# Designing a minibinder against the putative peroxiredoxin Bcp

The target is the bacterial putative peroxiredoxin Bcp.

Target sequence: MLKVGNKAPAFCAFNQDDTEICLRDIVGNWIVLYFYPKDMTPGCTTQACDFTANLYKFDNLKATVIGVSPDDSAKHRKFIEKYDLAITLLADEDKKMAQDYGVWQLKKFMGKEFMGVVRTTFIINPKGEIAAIWDKVSVRAKKSIKGEKIEILHVHEVEKKLEELQNEFK

Starting binder sequence: DEKELGRKMLRPLRNGMTPEELVDWAAQYMYENGYDEATADAAVQYISGKSRDELLDFLKQFQ

Predicted complex (target, then binder):
């Protein structure tokens, strides 16, 4: 199980344009790396759209946002086109990234057990170290504060944490 | 509520919906009916890994 302070596991995977992206080529930047189950589904679409709509904040912070799922590059390309996404999506068809990051875990559905992706977000600092982890992410959490219902977007929590981490980073 | 979810998934599948189509239908149904995201994520992943016949055999127990 990865913890804050661990070295981020190395990876190379193809993006939506069939370009190979390796961690070694982007280390030295801040990286938001998030794992999600499957393209085109409502939760995964909301998450990708939320990151896209807020991408300018991550750009201002000099951070790269990368989504990862077992879908192939062609499916990622269609997903991006359908929803006008602006983030990079990596094809983890063999689940090696999910396994190395510890997000390929036992899941249950209606009494059946199987292995699958747990929705998880990592922040990787410029030294290539894990700086933050959200496991079992709720893309849009509902809360009641002072009798008022509010929606807490995961993307906003990530942006806020990234700012805090950057202010502390030396 | 597992039995109700099972029954709700079974009907579209019997009516000719493919597993790929069922993935989208089930995710939307669960979103609209207040299921948590972890449950929806599990459903999506389970269905995506199964043939129509495998899903029919599994879901019939919830009739």
């Amino acid at each position: 199980m990865l913890k804050v302070g661990n070295k981020a596991p190395a990876f190379c995977a193809f993006n939506q344009d069939d370009t190979e992206i390796c961690l070694r080529d982007i280390v030295g930047n801040w990286i938001v790396l998030y794992f999600y189950p499957k393209d085109m589904t409502p939760g995964c679409t909301t998450q990708a759209c939320d990151f896209t709509a807020n991408l300018y904040k991550f750009d201002n912070l000099k951070a790269t946002v990368i989504g990862v799922s077992p879908d192939d590059s062609a499916k990622h390309r269609k997903f991006i086109e359908k929803y006008d996404l602006a983030i990079t999506l990596l094809a983890d068809e063999d689940k090696k990234m999910a396994q190395d990051y510890g997000v390929w875990q036992l899941k249950k559905f209606m009494g059946k057990e199987f292995m699958g992706v747990v929705r998880t977000t990592f922040i990787i600092n410029p030294k290539g170290e894990i700086a933050a982890i959200w496991d079992k992410v709720s893309v849009r959490a509902k809360k009641s504060i002072k009798g008022e219902k509010i929606e807490i977007l995961h993307v906003h929590e990530v942006e806020k944490k990234l700012e805090e981490l950057q202010n502390e980073f030396k | 509520d597992e039995k109700e979810l099972g029954r709700k998934m079974l009907r579209p599948l019997r009516n000719g919906m493919t597993p790929e189509e069922l993935v989208d239908w089930a995710a939307q149904y669960m979103y609209e009916n207040g299921y948590d995201e972890a449950t929806a994520d599990a459903a999506v992943q389970y269905i995506s890994g199964k043939s129509r016949d495998e899903l029919l055999d599994f879901l019939k127990q919830f009739q």

Every structure and binding outcome here comes from computation, not from experiment.

## Helix 3 and the loop beyond it

In the starting design, our first parent, binder D41 forms a salt bridge with target R119 and touches P37, while binder V44 rests against target K38 and T41. Could D41E with V44K give the binder a tighter hold?

Prediction: No, a far looser hold, and the parent stays. The variant cannot be placed reliably on the target, so contacts offer no explanation. A lysine near target K38 might be repelled, but either change could be responsible.

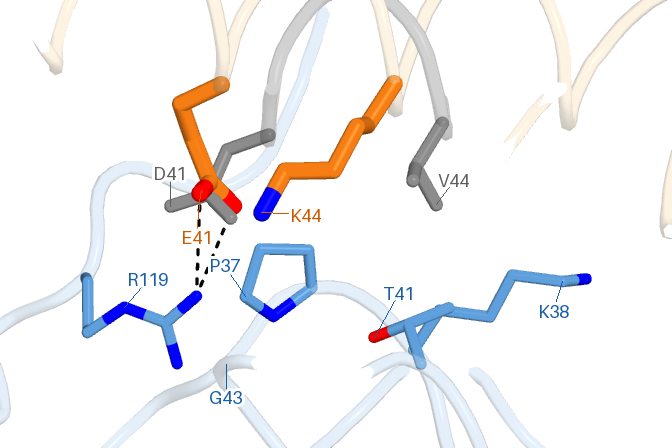
Binder changes D41E and V44K, with old side chains in gray, new ones in orange, and target residues including K38, T41 and R119 in blue. Dashes in these pictures mark polar contacts in a single prediction; the discussion ignores those that don't recur across predictions.

Binder S48, in the loop after helix 3, touches target K38. Does S48W make the association less stable?

Prediction: No, stability is about the same, and serine stays. Tryptophan keeps that contact and reaches target P70 and D71, while binder L5 loses target M110. Covering more surface here brings no evident benefit.

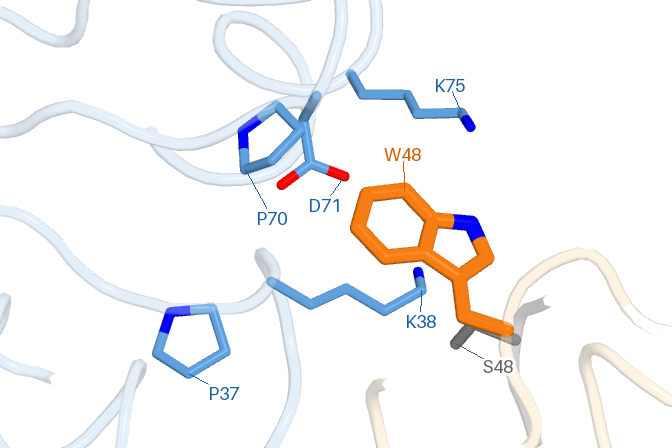
Binder S48W with target K38, P70 and D71.

On helix 3, binder E37 lies against target S138 and V139, hydrogen-bonding to the serine and to the valine's backbone. Binder A43 touches target F109. Would a variant with E37H and A43T lose grip?

Prediction: Yes, its grip would loosen. Histidine contacts target G43 instead, and threonine still meets F109. The lost hydrogen bonds are a plausible cause, though threonine's branched side chain may also suit the helix poorly.

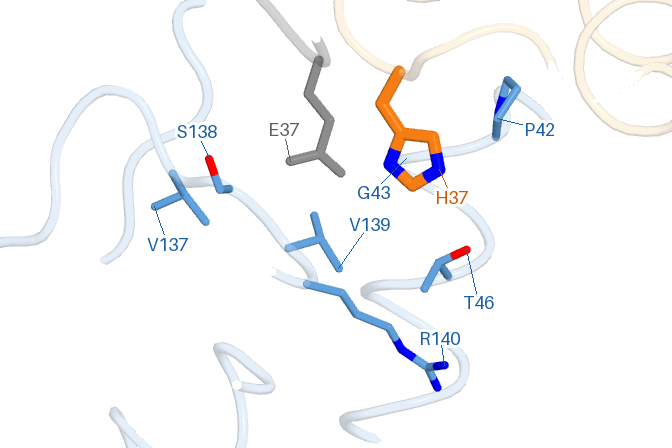
Binder E37H with target G43, S138 and V139.

Next to the salt-bridging D41, binder A42 only grazes target K107, K108, F109 and F114. Could D41N with A42L tighten the hold?

Prediction: No, the hold is much looser. Leucine settles against target K107 and F114, but the neutral asparagine hardly reaches T41 or R119. Binder E37 takes up a salt bridge to target R119 and gives up its bond to the V139 backbone. Removing one charge may thus disturb two polar contacts, although leucine's share is unknown.

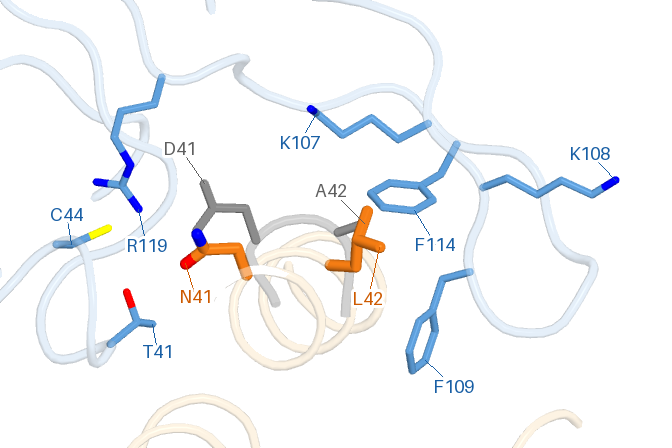
Binder D41N and A42L with target K107, F114 and R119.

Binder A43 presents its methyl group to target F109. Does A43G make the association less stable?

Prediction: No, it becomes more stable, and this variant is the new parent. Glycine scarcely meets target F109, but binder A42 now lies against that ring. On helix 2, binder A27 gains target T41 and binder Y31 gains target P42. Glycine usually costs helix stability, so the likely compensation is that removing the methyl lets neighboring residues settle closer.

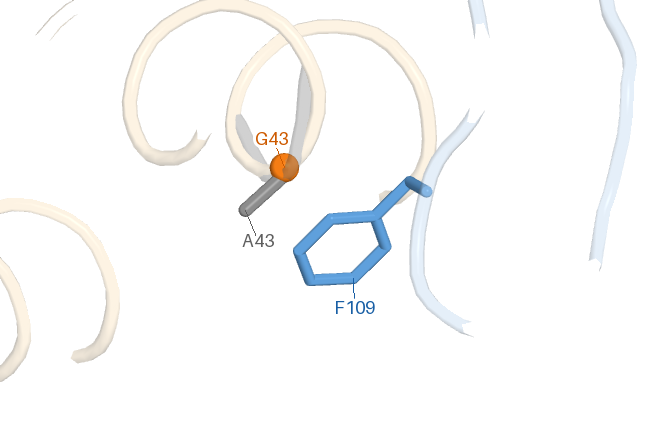
Binder A43G with target F109.

In this parent, binder E37 touches target S138 and V139 and bonds to the V139 backbone, while binder T39, also on helix 3, just brushes target F109. Would a variant with E37Q and T39F lose grip?

Prediction: No, its grip would tighten, and both changes join A43G in the parent. Glutamine preserves the backbone bond, and phenylalanine nestles against target F109 and M110. Binder F58 also gains target F109, and binder A42 gains target K107. Better burial of the hydrophobic patch is a likely reason, but neither change is tested alone.

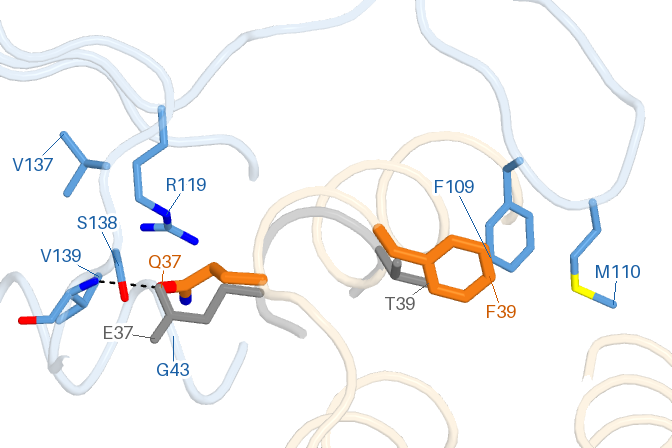
Binder E37Q and T39F with target F109, M110, S138 and V139.

## Helix 2 and target P42

Binder Q28 lies at the fringe of target P42, while binder Y31 sits against it. Could Q28N with Y31A give a tighter hold?

Prediction: No, the hold stays similar, and the parent is kept. Asparagine remains marginal and alanine makes no consistent contact, suggesting that the tyrosine ring contributes little.

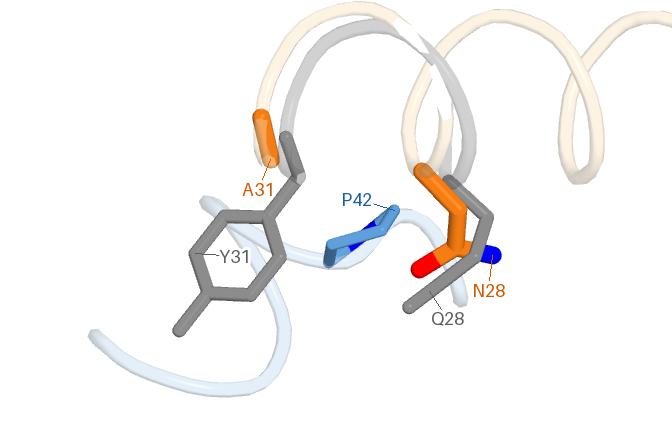
Binder Q28N and Y31A with target P42.

Does Y31A alone, which removes the binder's ring from target P42, make the association less stable?

Prediction: No, stability is about the same. Here alanine does touch the proline. Since the outcome is similar with or without that contact, it appears dispensable. The parent retains Y31.

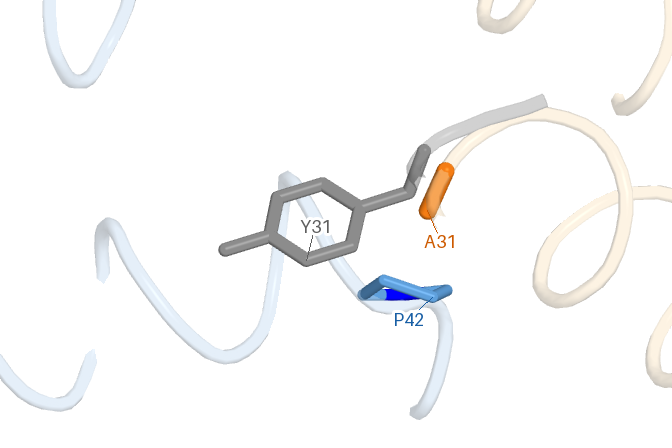
Binder Y31A with target P42.

## Helix 1 and the contact with target R119

Binder L5, on helix 1, covers target F109 and M110, while binder D41 pairs with target R119 beside P37. Would a variant with L5V and D41W lose grip?

Prediction: Yes, its grip would loosen greatly. No dependable bound arrangement emerges, so the new contacts are unknown. Tryptophan is bulky and cannot form the salt bridge, and valine has less reach than leucine; both could contribute.

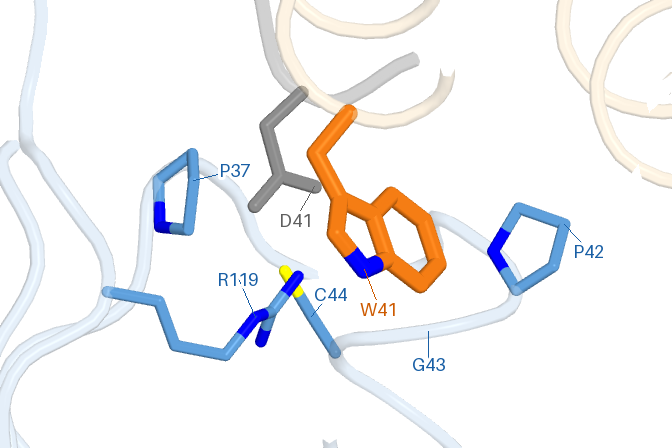
Binder D41W with target P37, P42 and R119.

Could L5M, a flexible replacement for the binder leucine against target F109 and M110, tighten the hold?

Prediction: No, the hold is looser. Methionine keeps only target M110. Binder F58 also loses target F109, and binder A27 loses target T41. Leucine's branched shape seems to matter as well as its hydrophobicity.

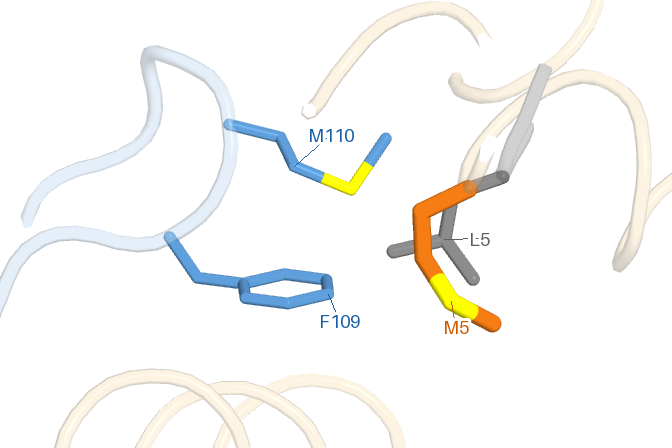
Binder L5M with target F109 and M110.

Binder D41 touches target P37 and offers a negative charge to R119. Does D41Q make the association less stable?

Prediction: Yes, it becomes less stable. Glutamine lies against target R119 and hydrogen-bonds to the V137 backbone, but the salt bridge is gone and the contacts of binder helix 2 rearrange. This single change suggests that a neutral hydrogen bond cannot replace the charge pair.

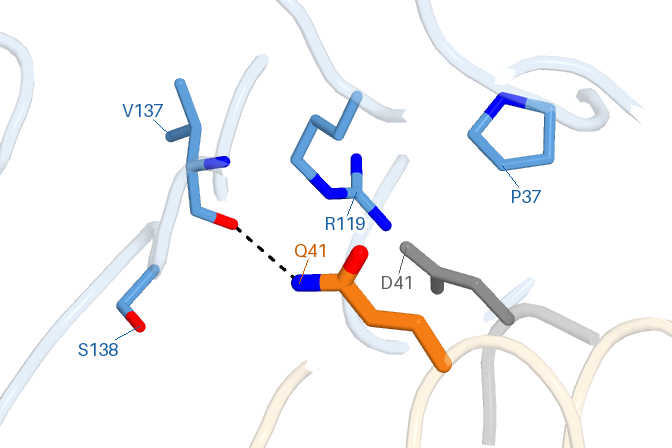
Binder D41Q with target P37, R119 and V137.

## Across helices 2 and 3

Binder Q28 makes only glancing contact with target P42. If the Q28N variant were made, would it lose grip?

Prediction: No, its grip stays much the same, and the change is not kept. The shorter amide is just as peripheral, so there is probably little to gain or lose.

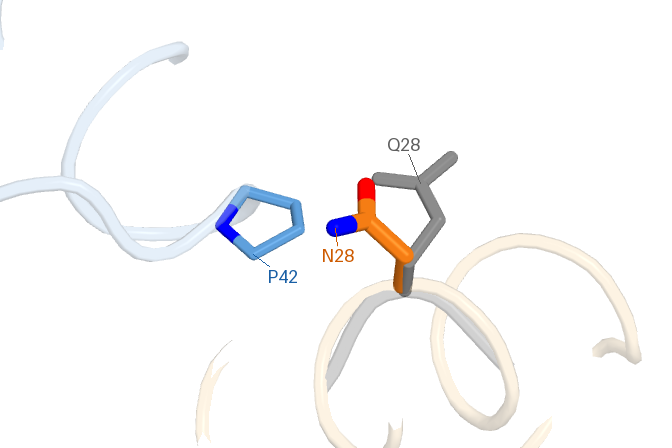
Binder Q28N with target P42.

Binder Q37 touches target V139 and bonds to its backbone, and binder V44 meets target K38 and T41. Could Q37S with V44I give a tighter hold?

Prediction: No, the hold stays similar, and the parent stands. Serine hydrogen-bonds to target S138 instead, while isoleucine keeps valine's partners. One hydrogen bond may substitute for another, though the two changes could also offset each other.

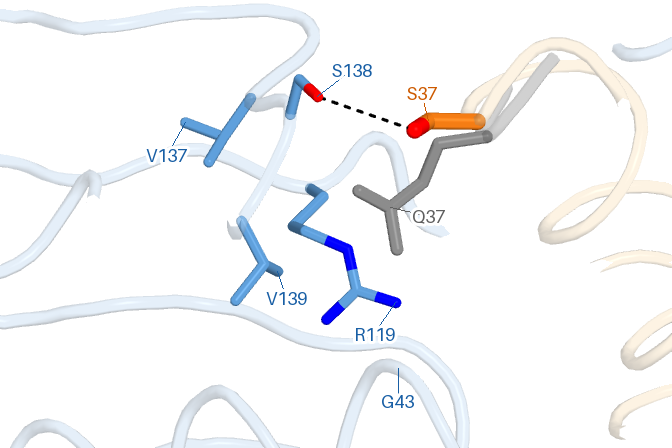
Binder Q37S with target S138 and V139.

Binder V23, on helix 2, leans on target K38. Does V23W destabilize the association?

Prediction: Yes, it becomes less stable. Tryptophan reaches both K38 and T41 of the target, but binder A27, L5 and Q45 lose packing against target T41, F109 and V117, respectively. The large ring probably nudges the binder out of its seat.

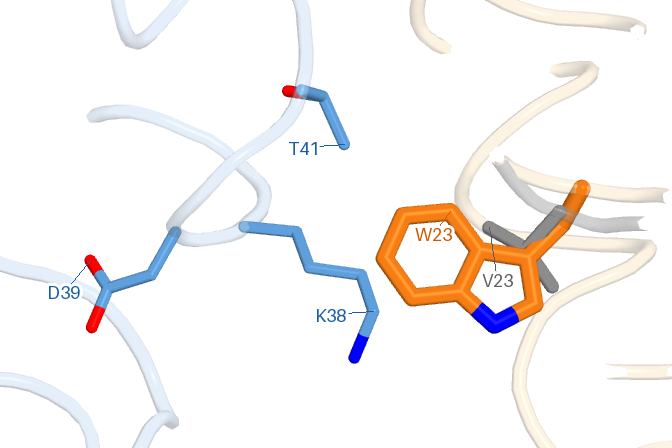
Binder V23W with target K38, D39 and T41.

Binder Y46, on helix 3, lies across target F109, K112 and F114, and binder D41 engages target P37 and R119. Would a variant with D41E and Y46L lose grip?

Prediction: Yes, and by a wide margin. Both new residues keep the old partners, salt bridge included, so their contacts do not explain the loss. Contacts shift on binder helices 1 and 2, hinting that the longer acid displaces the binder, but losing the aromatic ring may matter too.

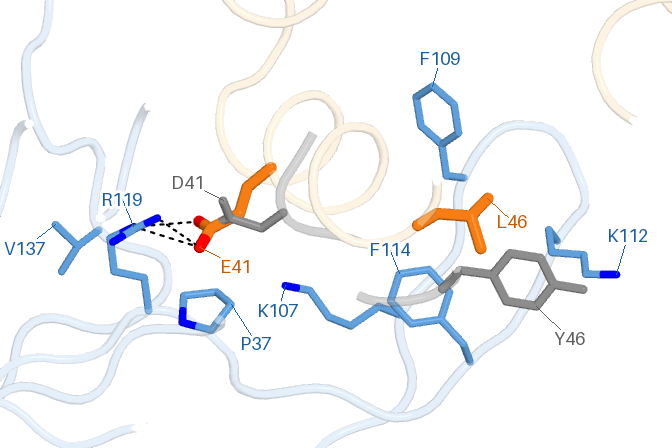
Binder D41E and Y46L with target P37, F109, K112, F114 and R119.

Binder Q45, on helix 3, fits among target P37, F114, G116 and V117 and hydrogen-bonds to the V117 backbone. Could Q45L tighten the hold?

Prediction: No, the hold is similar, and glutamine stays. Leucine loses the bond and contacts target P37, K38, K107 and F114. Helix 2 trades several contacts, with binder Y31 now touching target K142 and bonding to E151. These gains may balance the losses.

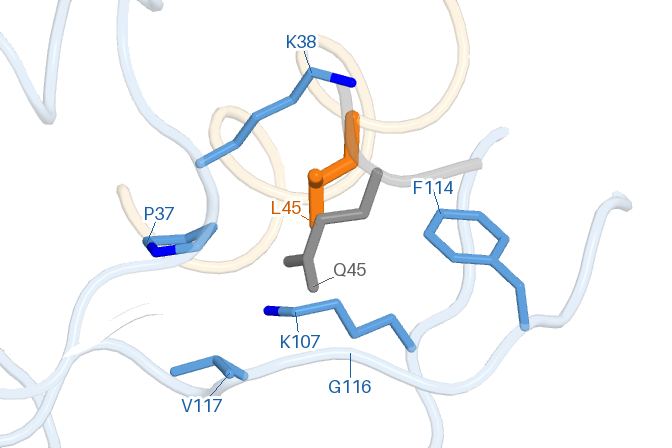
Binder Q45L with target P37, K38, K107, F114 and V117.

Does D41G, which removes the binder side chain facing target P37 and R119, make the association less stable?

Prediction: Yes, stability falls. Glycine makes no lasting contact with the target. Helix 2 rearranges much as it does with Q45L, which points to the missing aspartate, more than that rearrangement, as the likely cost.

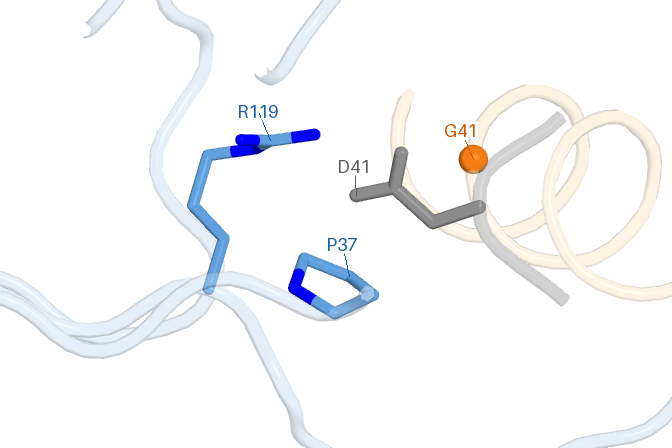
Binder D41G with target P37 and R119.

## Around target M110 and K38

Binder G6, on helix 1, only skims target M110. If the G6A variant were made, would it lose grip?

Prediction: No, its grip stays about the same, and glycine is retained. The added methyl still hardly reaches the methionine, which may be why it matters little. Elsewhere, binder A42 gains target F114 while binder M9 loses target M110.

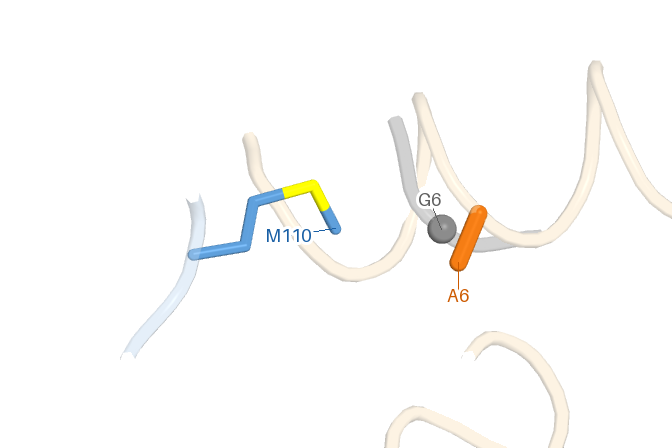
Binder G6A with target M110.

Binder V23 makes a nonpolar contact with the positively charged target K38. Could V23D give a tighter hold?

Prediction: No, the hold stays similar, and valine remains. Aspartate forms a salt bridge with the lysine and binder S48 adds a hydrogen bond to it, but binder L5, M9 and V44 each lose a contact. Lost packing and the cost of stripping water from charges may cancel the gain.

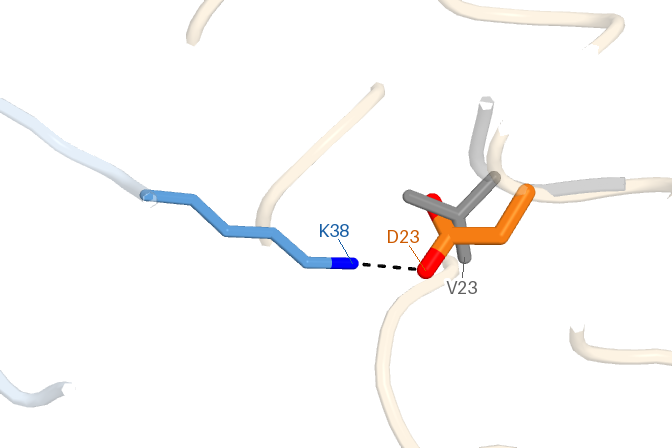
Binder V23D with target K38.

## The interface as a whole

The best design carries E37Q, T39F and A43G. It has a confidently modelled interface and is predicted to bind far better than the starting design.

Final binder sequence: DEKELGRKMLRPLRNGMTPEELVDWAAQYMYENGYDQAFADAGVQYISGKSRDELLDFLKQFQ

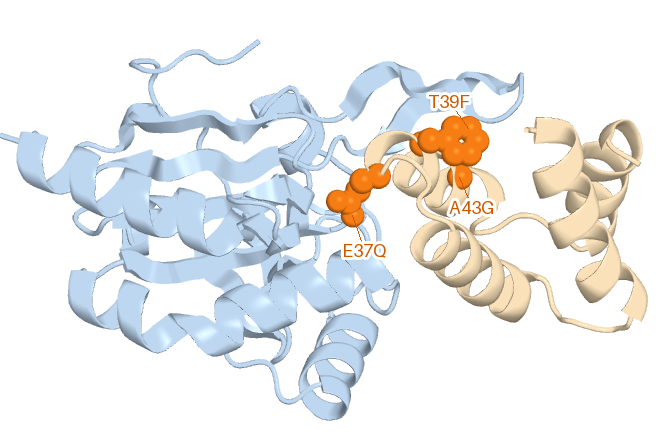
The final complex, with the target in pale blue, the binder in pale orange, and side chains that differ from the start as orange spheres.

The predictions favor close hydrophobic cover over target F109 and M110, supplied by binder L5, M9, F39, Y46, F58 and F62. Leucine does better than methionine at position 5, and glycine better than alanine at 43, apparently by making room. The benefit of F39 is seen only together with Q37, and the ring of Y46 is never tested separately.

They also favor aspartate at binder position 41, paired with target R119. Every variant that replaces it fares worse, although only glutamine and glycine are tested alone. At binder position 37, they favor a polar side chain that hydrogen-bonds to target S138 or the V139 backbone.

Binder positions 6, 28, 31, 45 and 48 tolerate the replacements tried without predicted gain. Facing target K38, binder position 23 accepts valine or aspartate, and 44 appears to accept valine or isoleucine. The predictions argue against a bulky ring at 23, and against adding contacts at the expense of the R119 salt bridge or the snug fit around target F109.